Researcher: The target is a DUF7683 domain-containing protein from Bacteroidota.

Target sequence: METEVQRLISWFDKETDSLISEYNIEVLISLDELKTIFDPYPDDPLMYMVYDISPEIGVSLNKYFPFSFDFEKYSYQLDCFTAGT

Starting minibinder: SELEREYEREANRIWYQLNERKTRPVEEVKAQGGGSKSEQDAIKDRFEEMLRRAIAELEAKYEELARQ

Backbone model:
């Protein structure tokens, strides 16, 4: 599967600020579906900016793929980077 | 219209160029120090500032061209 970008969830320990891990969701959910969930800024129609994932957004994402959120411990972001191909 | 297609092509190029200025620095901080949220947010805030400024300038250019 070829894409110019990859979208992923990153999460960070709220106490230490450390990056815990990343999960690539490019093949799991489309940009159009993400726009429905996140309501992106008007000046960011391709969702290239970073978006915090709230508990409500987490519930919506779980309709598309399983993911175990722990909002007590971690901060979650949806982000977009250039693909490595 | 022709102006709208030109705007879209330039906007897409700007978006892609600026995302390259996000991806590479984020990869570097991850390699060097683990890429903490504070380190990544600093890069991402700068990226978003540059993106908003570039798009605002492009919009102003094409609004002026549409008036001519």

Modeller: Every structure and binding outcome here is computed rather than measured, resting on a model's assessment of the predicted interface.

Researcher: With the starting design as the reference, is the binder variant G34->V/D41->Q/K44->R stronger?

Modeller: No, it is predicted to be far weaker. In the reference, binder D41 and K44 hydrogen-bond to target Q77, and K44 forms a salt bridge with target D79. The variant has no reliable placement, so its contacts are unknown.

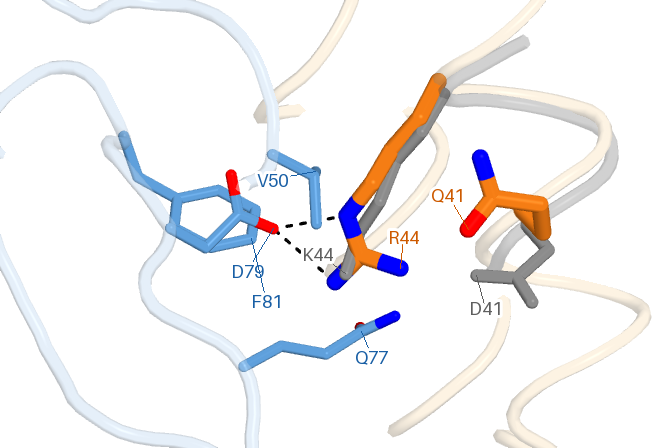
K44->R and D41->Q near target Q77 and D79, with old side chains gray, new ones orange and target residues blue. Here and below, any dashes link polar atoms that lie close in one sampled model; the text counts only contacts that most of the models share.

Researcher: True or false: F47->L/L51->Y boosts affinity.

Modeller: False; predicted affinity drops. Tyrosine keeps position 51 against target M49, but the smaller leucine loses phenylalanine's packing on target Y48. Hydrogen bonds to target Q77 also disappear.

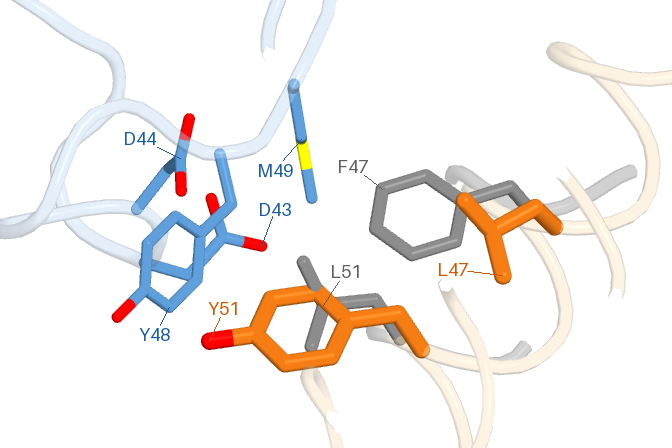
F47->L and L51->Y near target Y48 and M49.

Researcher: Would N12->M/N19->F/K44->Y bind more weakly than the reference, or more strongly?

Modeller: Far more weakly, by prediction. Methionine only grazes the target, while phenylalanine adds contact with target C80 and F81. Tyrosine hydrogen-bonds to target D79 but cannot pair with its charge, which may outweigh that gain.

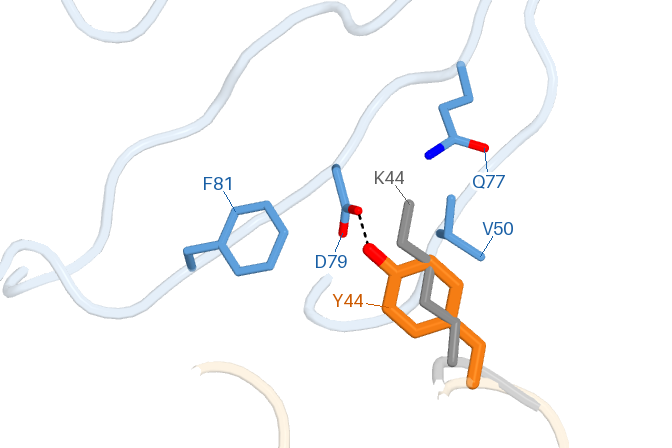
K44->Y near target V50, Q77 and D79.

Researcher: Does K30->N/G35->V make the association less stable?

Modeller: Yes, the modelled association is much less stable, with no dependable pose. Asparagine cannot keep binder K30's salt bridge to target E22, and valine may strain the binder's loop.

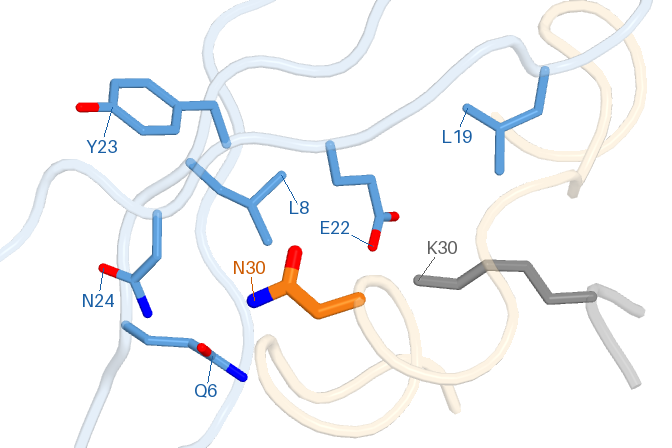
K30->N laid onto the reference pose, near target L19 and E22.

Researcher: Is E20->F/Q40->F/R52->H a stronger binder?

Modeller: No, it is computed to be far weaker. The phenylalanines touch target T82, F12 and L19, but histidine trades arginine's salt bridge with target D43 for a hydrogen bond. Binder S38 and D41 also lose hydrogen bonds.

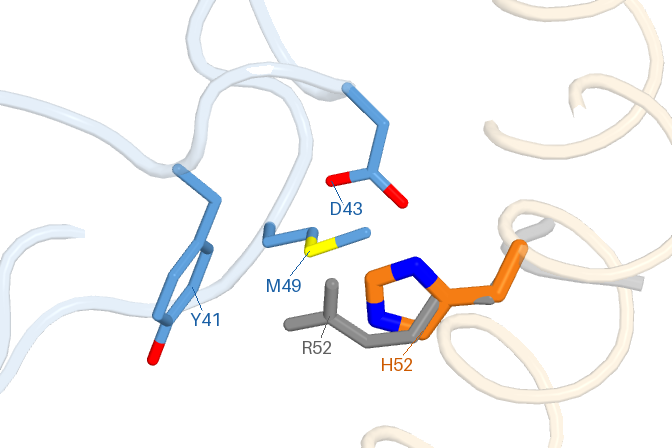
R52->H near target D43 and M49.

Researcher: True or false: G34->F/K44->Y raises affinity.

Modeller: False; predicted affinity falls sharply, and no clear binding arrangement emerges. Removing the charge facing target D79 or crowding the binder's loop could be responsible.

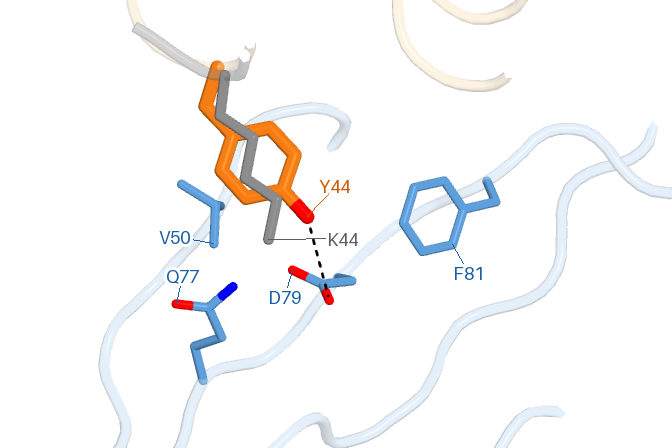
K44->Y beside target V50, Q77 and D79.

Researcher: Would N19->D/G34->E bind more weakly or more strongly?

Modeller: Much more weakly, the model suggests. Binder N19 lies against target Y48 and T82, where a charge may be costly to bury, but the variant's position is too uncertain to confirm that.

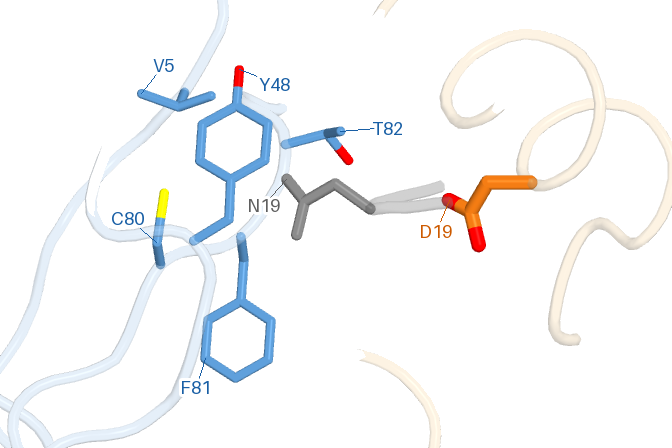
N19->D laid onto the reference pose, near target Y48 and T82.

Researcher: Does K30->M/G35->K/R52->Y destabilize the association?

Modeller: Yes, greatly in the prediction, which finds no settled pose. The replacements remove the positive partners of target E22 and D43, a plausible cause alongside the lost glycine.

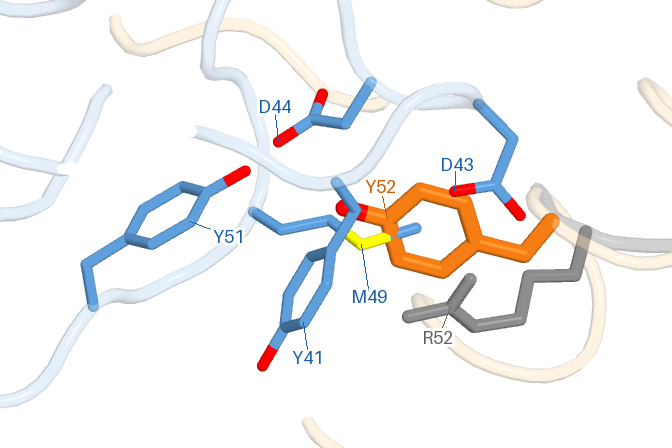
R52->Y laid onto the reference pose, near target D43 and M49.

Researcher: The reference is still the starting design. Is W15->M/E48->K a stronger binder?

Modeller: Yes, it is predicted to be stronger and becomes the reference. Methionine keeps tryptophan's contacts with target P45, L46 and Y48, though not D44. Lysine stays against target M49 but loses a hydrogen bond to target V50. Binder N12, Y16 and F47 gain packing. A slimmer residue 15 may let the helix settle, or lysine may suit this acidic target.

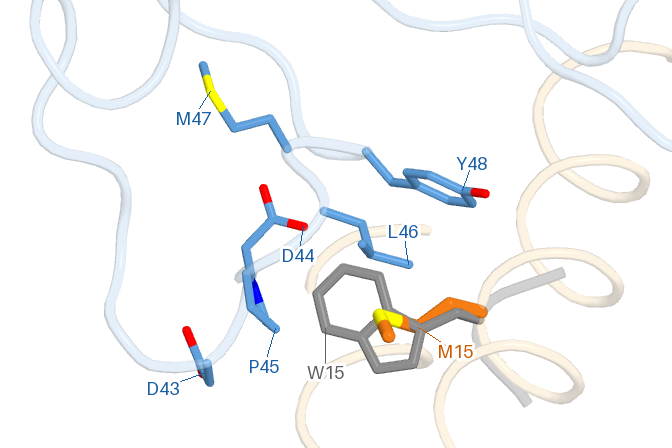
W15->M near target D44, P45, L46 and Y48.

Researcher: True or false: G35->R/S36->T improves affinity.

Modeller: False; computed affinity drops steeply. Arginine gains a backbone hydrogen bond with target L19, threonine stays against target D17, and binder Y16 leaves target T3. These contacts hardly explain so large a loss.

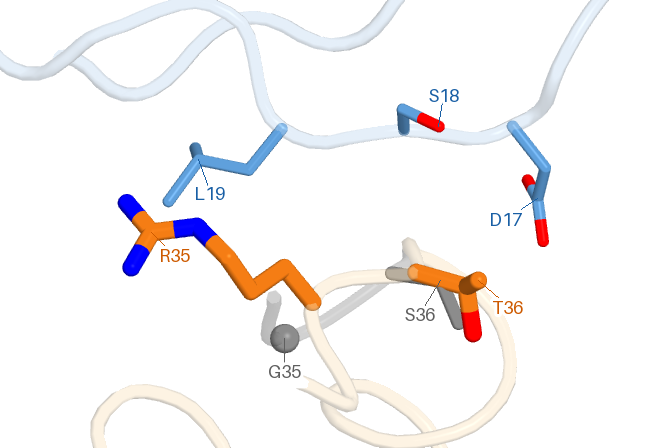
G35->R and S36->T near target D17, S18 and L19.

Researcher: Would M15->R/G35->R/K48->E bind more weakly than the reference, or more strongly?

Modeller: Weaker binding is expected. The new residues hydrogen-bond to the target backbone at D43, L19 and V50, respectively. Losses elsewhere may offset that, including binder K22's salt bridge with target D79 and binder N19's hydrogen bond to target C80.

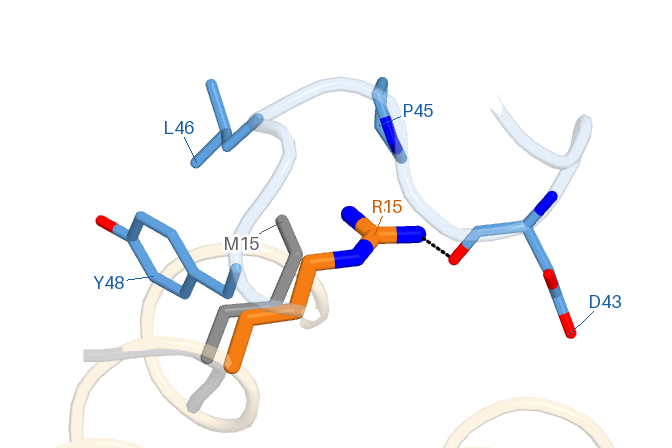
M15->R near target D43, P45 and Y48.

Researcher: Does M15->R/S36->T make the association less stable?

Modeller: No, it is predicted to be more stable, and both replacements carry forward. Arginine holds target P45 and Y48 while giving up L46, and threonine keeps target D17. Other contacts vanish, so the gain has no evident structural explanation. Both replacements fare poorly in the trials containing G35->R, which casts suspicion on losing that glycine.

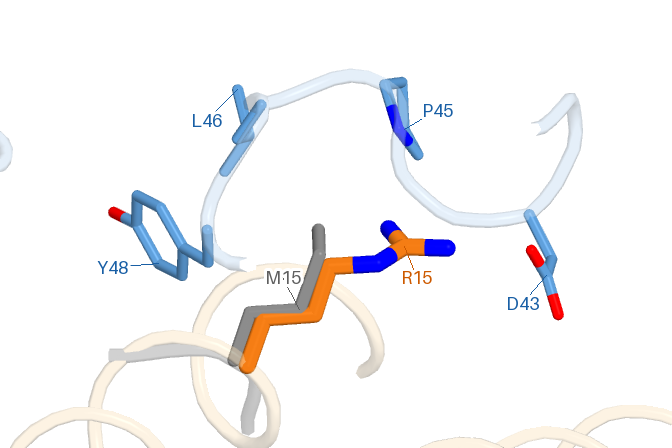
M15->R beside target P45, L46 and Y48.

Researcher: Is Y16->K/K44->R a stronger binder?

Modeller: No, far weaker in the model. Tyrosine's packing against target E4, V5 and T82 gives way to lysine touching target T3. Arginine keeps the salt bridge to target D79 but loses the hydrogen bond to target Q77, so charge alone may not suffice there.

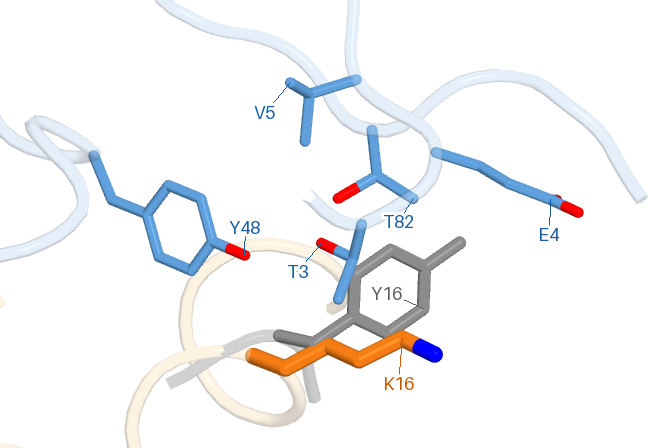
Y16->K near target T3, E4, V5 and T82.

Researcher: True or false: V26->I/E27->L/F47->M increases affinity.

Modeller: False; predicted affinity goes down. Isoleucine preserves contact with target F81, and position 27 scarcely participates either way. Methionine loses phenylalanine's hold on target Y48 and M49, probably the main cost.

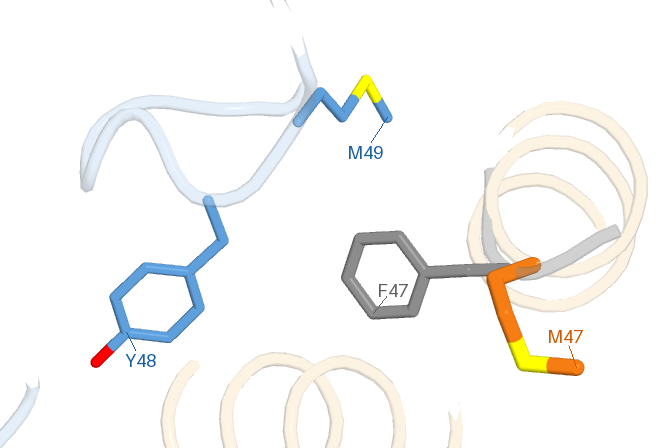
F47->M near target Y48 and M49.

Researcher: Would N19->L/D45->F/M50->K bind more weakly or more strongly?

Modeller: More strongly, by prediction, making it the reference. Leucine exchanges asparagine's hydrogen bond to target C80 for broader packing across target Y48, C80, F81 and T82, a largely nonpolar patch. Binder K22 regains its salt bridge to target D79. Binder positions 45 and 50 make no consistent target contact, so leucine is the likeliest contributor, though the trial does not isolate it.

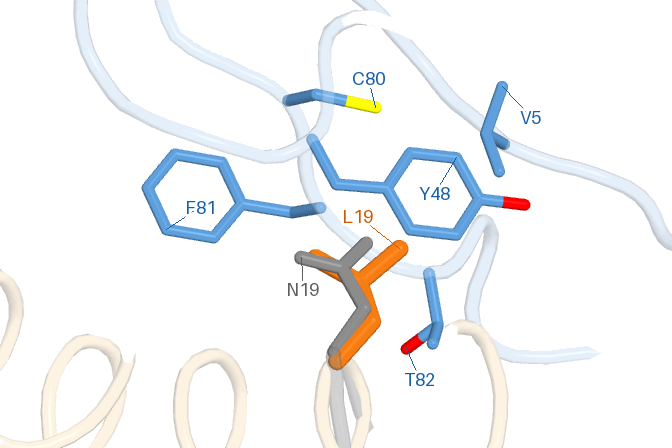
N19->L near target Y48, C80, F81 and T82.

Researcher: Does K44->E/F47->V destabilize the association?

Modeller: Yes, modelled stability falls greatly, leaving no trustworthy pose. Glutamate probably repels target D79, lysine's former partner, and valine may be too short to reach target Y48 and M49.

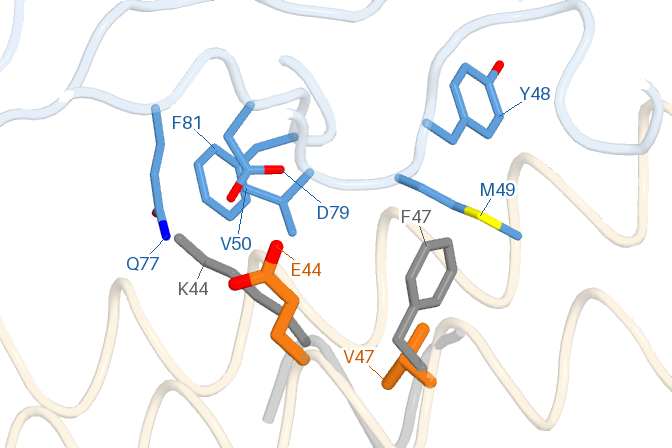
K44->E and F47->V laid onto the reference pose, near target Y48, M49 and D79.

Researcher: Which design is best overall?

Modeller: The one carrying W15->R/N19->L/S36->T/D45->F/E48->K/M50->K. It is predicted to bind far better than the start, with a confidently modelled interface.

Final sequence: SELEREYEREANRIRYQLLERKTRPVEEVKAQGGGTKSEQDAIKFRFKEKLRRAIAELEAKYEELARQ

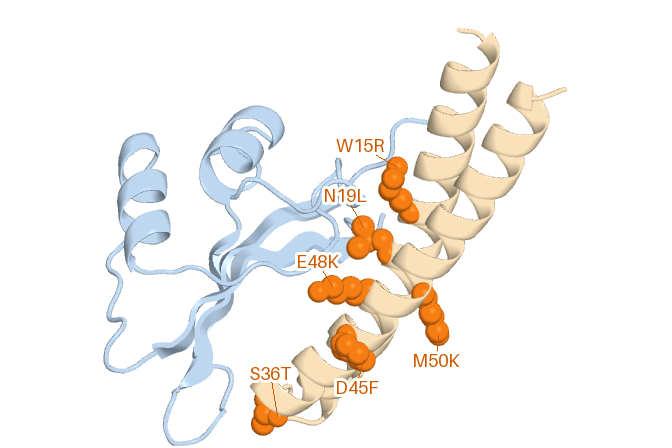
The final complex, with the target pale blue, the binder pale orange and side chains that differ from the start as orange spheres.

Researcher: What does this target want from a binder?

Modeller: The predictions favor nonpolar packing surrounded by positive partners for the target's acidic residues. Because replacements come in groups, individual preferences are inferences.

On the binder's first helix, that means an aromatic Y16 against target V5 and Y48, a hydrophobic L19 against target Y48 and F81, and a long, flexible residue such as arginine at 15, along target P45. On the second, binder F47's ring reaches target Y48 and M49, whereas leucine and methionine lose contact.

Binder K22 and K44 pair with target D79, binder K30 with target E22, and binder R52 with target D43. Lysine seems especially suited to 44, where it joins binder D41 in hydrogen-bonding to target Q77. Binder K37 and S38 anchor the end of the loop to target D17.

The predictions disfavor replacing binder K44, removing those salt bridges, dropping the rings at binder positions 16 and 47, or adding side chains at binder G34 and G35, whose flexibility probably lets the loop turn between the helices.